Biochemist: The target is subunit F of a V/A-type H+-transporting ATPase from Desulfurobacteriaceae: MKVIFIGNEKECAGFRLGGVETVTVNSEKEFREKVEELILDENTGILIIPDRFYTTFLPFSETLRKRERPVVVFVPSFNGIHLKRDLKEFLYGILGIG

The starting design is a 75-residue minibinder: ESKEDEKIKELVKIFKKNGITNVDERLKLIKDSLEKDEEVAIPGLLAMVIILYAKYGVSKETAEKIVELVEEILQ

The two are predicted to dock like this:
């Protein structure tokens, strides 16, 4: 079972540093093509997606509703100047604190 | 040692207790990157936290401690 991040090269470099396998995409079309492949791959256990692709991903989420694989995690897009604040807000949200 | 180094050491302990490998090497690289390229370092730290939650399923108490440590490291 693999943990895979899909995003731009800078984001992928960061996720690789943290021990996550990555797929680099440069467009919405590439995202759709790669996500379709990853969802069909039985080895994909966890799929991490930057929130800028949330709307593009919605059609795929319907297919996944009936299945346990992959677990999909949406993260902030890391191309802004508020990276530390965005990380803190994400952690509070995903961890369910409160 | 700085207070950031102490908080990073605590984070290392949490990751190791939960079975994550190569923690020392990864966090050292992430720490060194925080001063040079936050656009790489911060996603790296997030990746390690996601592995804990999505793959190993940590307790709510451990999750709260992780958030506290990250907040202190980033201040």
């Amino acid at each position: 079972m693999k943990v895979i991040f899909i995003g731009n090269e800078k984001e992928c470099a960061g996720f690789r540093l943290g021990g996550v396998e990555t797929v680099t995409v440069n467009s919405e079309k590439e995202f759709r093509e790669k996500v379709e492949e990853l969802i069909l791959d039985e080895n994909t256990g966890i799929l991490i997606i930057p929130d800028r692709f949330y709307t593009t991903f919605l059609p795929f989420s319907e297919t996944l509703r009936k299945r346990e694989r992959p677990v999909v995690v949406f993260v902030p897009s890391f191309n802004g100047i508020h990276l530390k604040r965005d990380l803190k807000e994400f952690l509070y949200g995903i961890l369910g604190i409160g | 040692e700085s207070k950031e180094d102490e908080k990073i050491k605590e984070l290392v302990k949490i990751f190791k207790k939960n079975g994550i490998t190569n923690v020392d090497e990864r966090l050292k690289l992430i720490k060194d990157s925080l001063e040079k390229d936050e656009e790489v370092a911060i996603p790296g730290l997030l990746a390690m936290v996601i592995i804990l939650y999505a793959k190993y399923g940590v307790s709510k108490e451990t999750a709260e401690k992780i958030v506290e440590l990250v907040e202190e490291i980033l201040q």

How does it sit?

Structural biologist: Every structure and outcome here comes from prediction, not from laboratory measurement. The binder's third helix lies along a largely hydrophobic target surface that includes G14, F15, G18, V20, F78 and L87. Its second helix touches target L17 and G18, and its fourth meets the target's C-terminal stretch, from K84 to I97. Binder D37 and E39 form salt bridges with target K10. This design is our first parent, the best so far against which a variant is compared.

Biochemist: If R to Y at position 26 and L to H at position 74 are the only differences from the parent, does predicted binding stay the same?

Structural biologist: No, it decreases. In the parent, binder R26 rests on target G18, and binder L74 on target K84 and K88. The variant cannot be placed reliably. Histidine may suit the greasy stems of those lysines less well than leucine, but either substitution could be responsible.

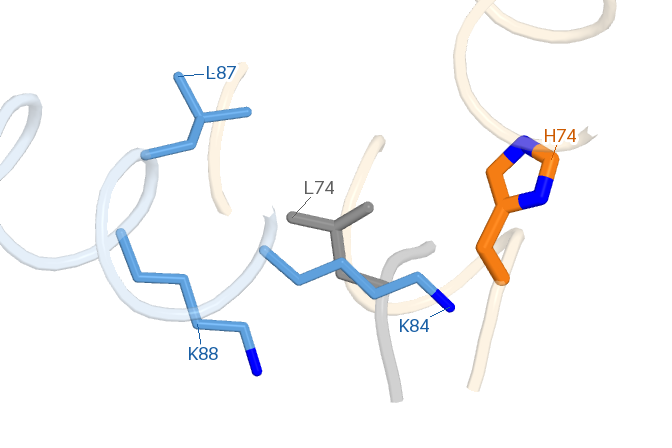
L to H at position 74, laid onto the parent's pose near target K84, L87 and K88, with the old side chain gray, the new one orange and target residues blue. Throughout, dashed lines are the polar contacts of just the one model drawn; the discussion ignores those that don't recur across predictions.

Biochemist: True or false: with E to D at position 64 and L to W at position 74, the variant and parent bind about equally?

Structural biologist: False; predicted binding is far worse, and the pose is uncertain. Aspartate shortens a side chain that touches target I97, while tryptophan may crowd target K84 and K88. The two effects cannot be separated.

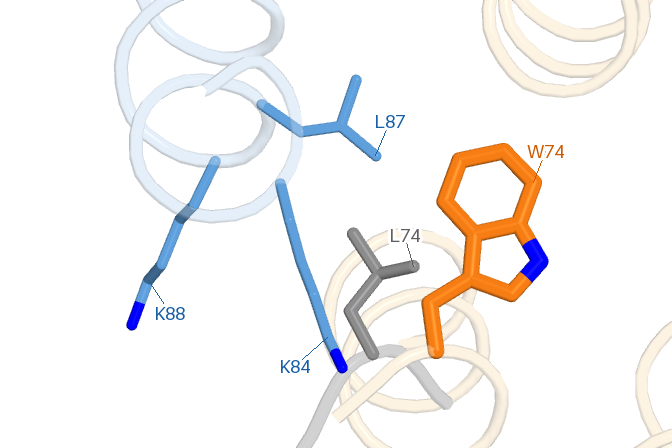
L to W at position 74, with target K84, L87 and K88.

Biochemist: How does A to F at position 47 rate: better, worse or equivalent?

Structural biologist: Far worse, by prediction. Binder A47, in the third helix, nestles against target F15, G18 and V20. Glycine lets a helix approach very closely, probably leaving no room for a phenyl ring. No dependable pose emerges.

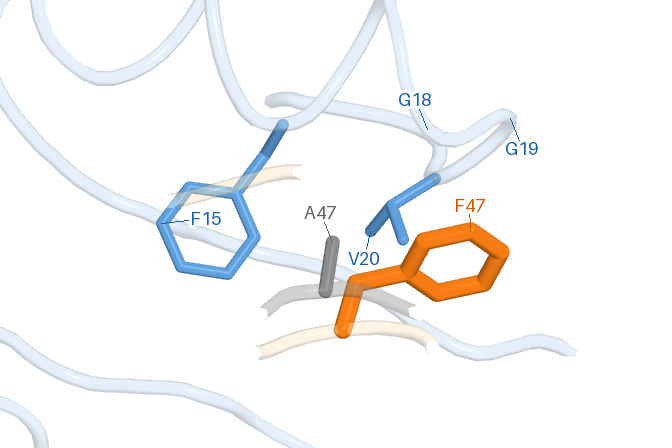
A to F at position 47, with target F15, G18, G19 and V20.

Biochemist: Should I prioritize A to N at position 47?

Structural biologist: No, expected binding falls steeply, again without a settled pose. Asparagine is smaller than phenylalanine but still larger than alanine, and it brings a polar amide to a nonpolar spot. Together, the two variants suggest that space here is very tight.

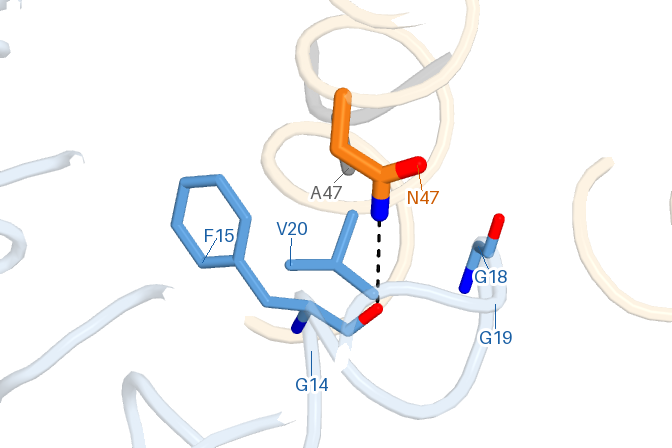
A to N at position 47, with target G14, F15, G18, G19 and V20.

Biochemist: Does I to L at position 30 gain or lose affinity?

Structural biologist: It loses predicted affinity. Binder I30, in the second helix, leans on target L17. Leucine is similarly sized and greasy but branches farther from the backbone, so shape may matter. With the variant's placement unresolved, that remains an inference.

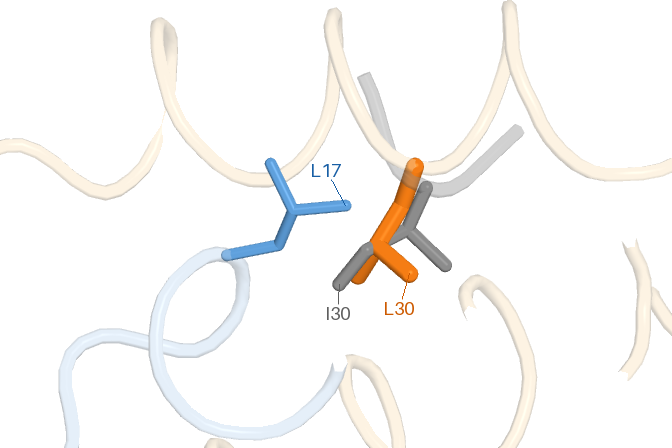
I to L at position 30, with target L17.

Biochemist: Would I to A at position 50, with K to Y at position 60, be a step backward?

Structural biologist: Yes, modelled binding worsens greatly, and the pose is unclear. Binder I50 reaches I48 in a target strand, whereas binder K60 has no consistent partner. Trimming the isoleucine plausibly leaves a cavity, though the tyrosine may contribute too.

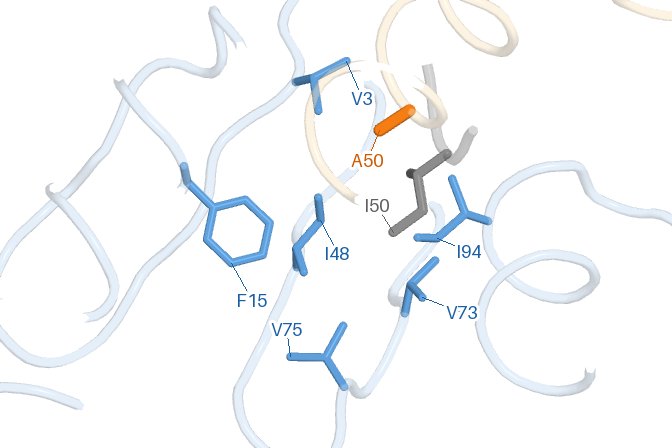
I to A at position 50, with target V3, F15, I48, V73, V75 and I94.

Biochemist: With I to V at both positions 30 and 42, is binding unchanged?

Structural biologist: No, it is predicted to decrease. Binder V30 still touches target L17. Binder V42 keeps target F78, L83 and L87 but loses K84, which binder E38 now lies against. Each valine has one carbon fewer, so looser packing at either site could explain it.

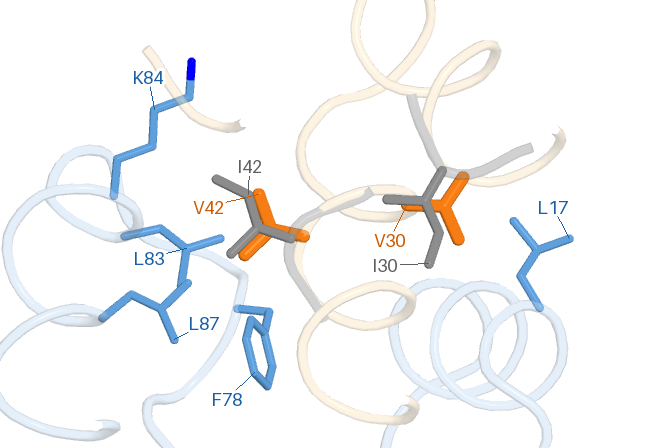
I to V at positions 42 and 30, with target L17, F78, L83, K84 and L87.

Biochemist: Here is a claim: L to E at position 46 plus L to D at position 74 matches the parent. True or false?

Structural biologist: False; computed binding is much weaker, with no trustworthy pose. Binder L46 sits among target F15, V75, F78, L87 and F90, where burying a charge should be costly. Aspartate at 74 also gives up leucine's nonpolar surface, so both may hurt.

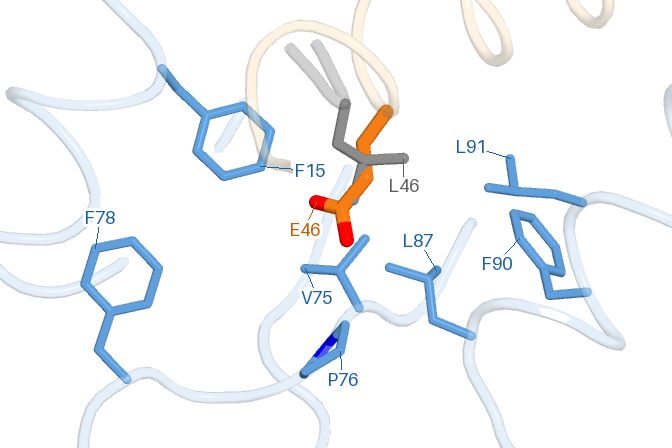
L to E at position 46, with target F15, V75, P76, F78, L87, F90 and L91.

Biochemist: Is L to F at position 29 better, worse or equivalent?

Structural biologist: Worse, in the prediction. Either side chain touches target L17, but with the ring present, binder I30 loses that contact and binder E71 loses its hydrogen bond to target Y92. Although binder L46 picks up target L91, the extra bulk seems to unsettle the fit.

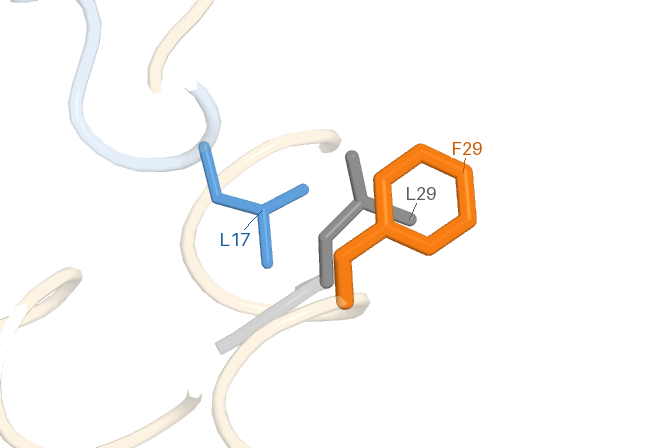
L to F at position 29, with target L17.

Biochemist: Does E to Y at position 71 deserve priority?

Structural biologist: No, expected binding falls. Binder E71, in the fourth helix, lies against target K88 and hydrogen-bonds to target Y92. Tyrosine adds bulk and removes a negative charge beside a lysine. Either might matter, but the pose is too uncertain to tell.

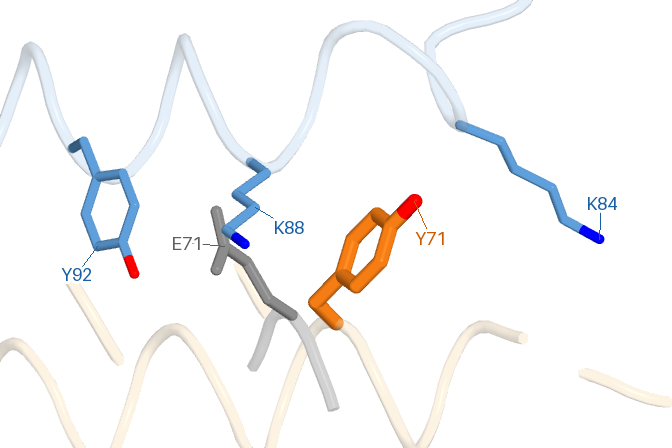
E to Y at position 71, with target K84, K88 and Y92.

Biochemist: Is affinity gained or lost with P to Y at position 43 and L to M at position 46?

Structural biologist: Predicted affinity is gained, and this becomes the parent. Binder Y43 keeps proline's contacts with target G14, F15 and F78 and extends to K10 and E11. Binder M46 stays in the hydrophobic pocket, though it lets go of target F15. Binder V40 gains target G14, while the bond from binder E71 to target Y92 disappears. The ring's wider coverage is an appealing explanation, but neither substitution is tested alone.

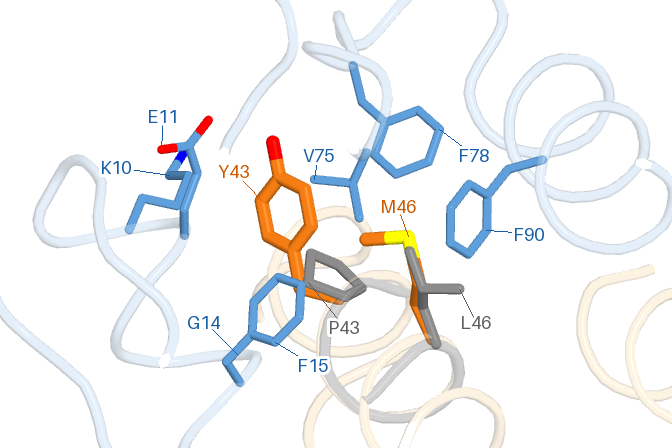
L to M at position 46 and P to Y at position 43, with target K10, E11, G14, F15, V75, F78 and F90.

Biochemist: Is A to K at position 63 a step backward?

Structural biologist: No, a predicted step forward, and it is carried on. Alanine here in the fourth helix touches target L95 and I97. Lysine keeps the L95 contact and hydrogen-bonds to the backbone of I97, so its greasy stem and polar tip both seem useful. Binder E64 also gains target L95, and binder R26 bonds to the backbone of target L17.

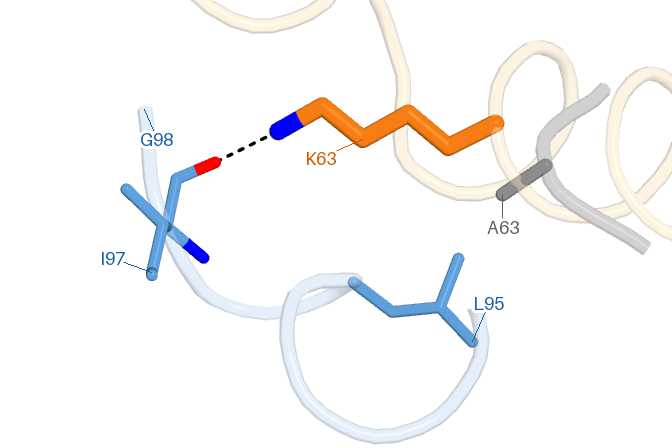
A to K at position 63, with target L95, I97 and G98.

Biochemist: If M to I at position 46 is the only change, does binding hold steady?

Structural biologist: No, modelled binding increases, giving a new parent. Binder I46 keeps target L87 and F90 and recovers F15, giving up V75, P76 and F78. Binder Y53 gains a hydrogen bond to the backbone of target L91, and binder I50 trades target F90 for I94, though binder K63 loses its bond to target I97. A compact, branched side chain may seat the helix better than flexible methionine.

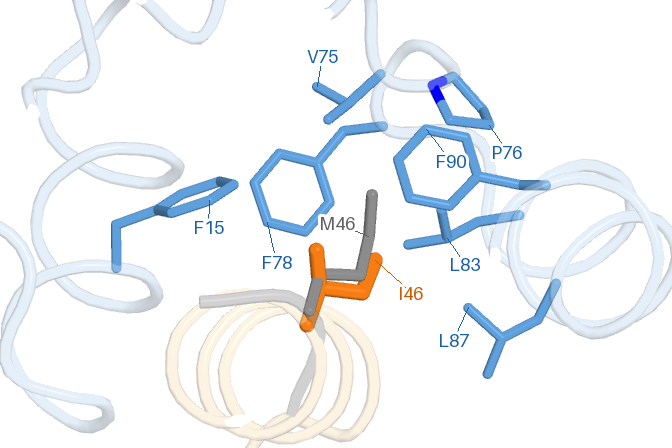
M to I at position 46, with target F15, V75, P76, F78, L83, L87 and F90.

Biochemist: True or false: K to Y at position 31 leaves binding about equal to the parent's?

Structural biologist: False; it is predicted to be far worse. Neither residue at this second-helix position holds a contact with the target. The distant bond from binder Y53 to target L91 vanishes, but the contacts do not explain so large a drop.

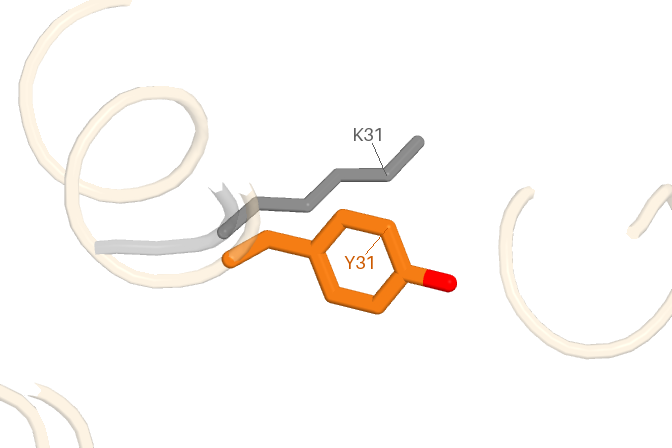
K to Y at position 31, with no target residue close enough to be drawn.

Biochemist: How would you rate Y to Q at position 53?

Structural biologist: Equivalent, by prediction, so the parent stays. Glutamine keeps target I94 and L95 but gives up tyrosine's contact with I97 and the hydrogen bonds to L91 and G98. Binder R26 also loses backbone bonds to the target. Meanwhile binder V49 reaches target L95, and binder K60 and K63 reach target I97, which may compensate.

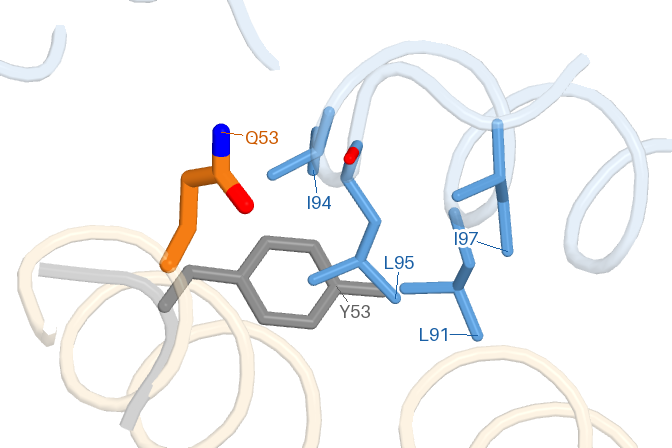
Y to Q at position 53, with target L91, I94, L95 and I97.

Biochemist: Should K to F at position 63 be high on my list?

Structural biologist: No, expected binding drops sharply. In the parent, binder K63 touches target L95 and hydrogen-bonds to its backbone. Phenylalanine touches target L91 and L95 but cannot make that bond, and binder Y53 loses its hold on target L91 and I97. The ring may be displacing its neighbour.

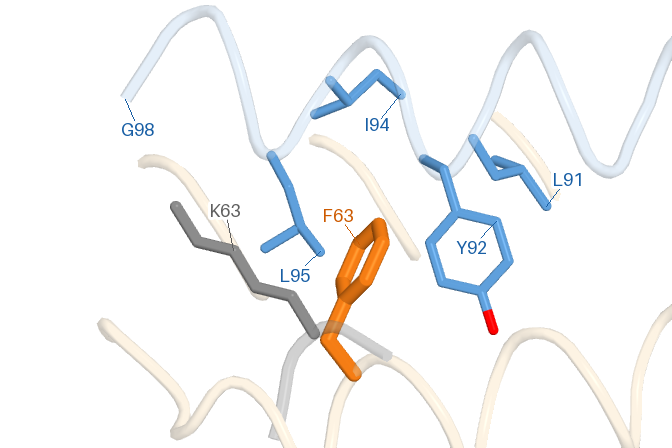
K to F at position 63, with target L91, Y92, I94, L95 and G98.

Biochemist: Does K to E at position 60, with E to A at position 68, gain or lose affinity?

Structural biologist: It loses predicted affinity. Binder K60 and E68 only graze target L95 and Y92, respectively, and their replacements find no regular partner. The bond from binder Y53 to target L91 goes, as does some fourth-helix packing, while contacts appear elsewhere. No clear cause stands out.

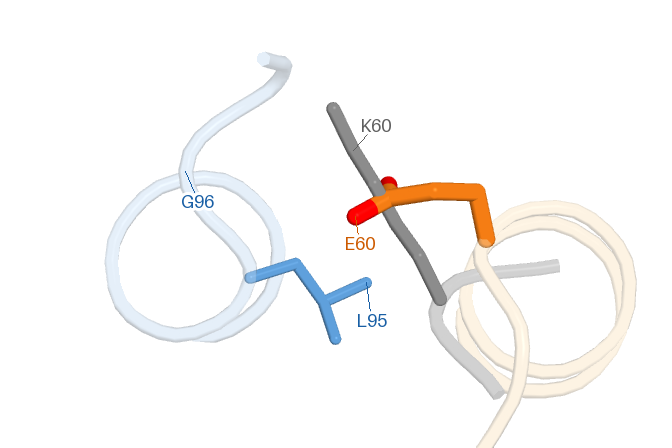
K to E at position 60, with target L95 and G96.

Biochemist: Would V to I at position 49, with Y to Q at position 53, set the binder back?

Structural biologist: No, it moves forward in the prediction, and both are kept. Valine touches only target L91, whereas isoleucine also reaches I94 and L95. Binder Q53 lies against those two and hydrogen-bonds to the backbone of I94. Binder I46 gains target F78, though binder E38 loses its salt bridge with target K84. Since glutamine alone makes little difference, isoleucine probably supplies the gain, perhaps helped by the room that tyrosine vacates.

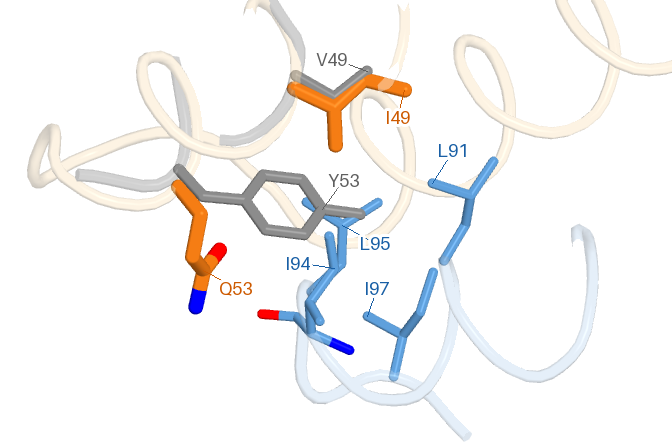
Y to Q at position 53 and V to I at position 49, with target L91, I94, L95 and I97.

Biochemist: Which design is best overall?

Structural biologist: That last variant, which differs from the start by Y43, I46, I49, Q53 and K63. It is predicted to bind far better, with a well-defined interface. Its sequence is: ESKEDEKIKELVKIFKKNGITNVDERLKLIKDSLEKDEEVAIYGLIAMIIILQAKYGVSKETKEKIVELVEEILQ

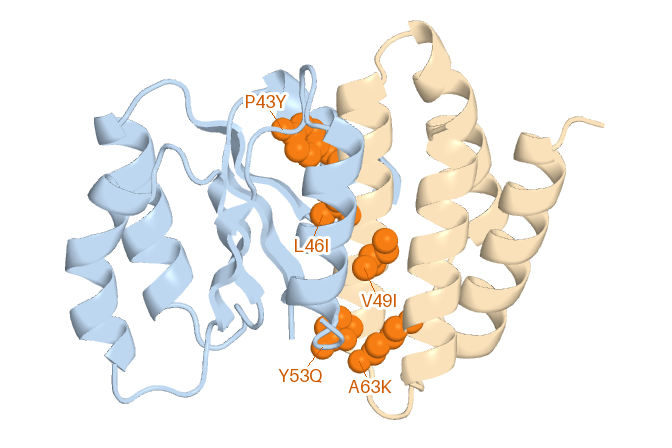
The whole final complex, with the target pale blue, the binder pale orange and side chains that differ from the start as orange spheres.

Biochemist: So what does this target want from a binder?

Structural biologist: The predictions favor a closely fitted, largely hydrophobic third helix. That means a small alanine at binder position 47 against target F15, G18 and V20, and isoleucine at 46 among target F15, F78, L87 and F90. Isoleucines at 42, 49 and 50 and tyrosine at 43 fill out the surface, although their evidence comes from paired substitutions.

Around that core, they favor L29 and I30 on the binder against target L17, glutamate at 71 beside target K88, and lysine at 63, which can both pack and hydrogen-bond near the target's C-terminus. Position 53 accepts tyrosine or glutamine.

They disfavor enlarging position 47, aromatic rings at 29, 31, 63 or 71, and probably a charge at 46 or the loss of leucine at 74. Added bulk appears to help only where the target has room for it.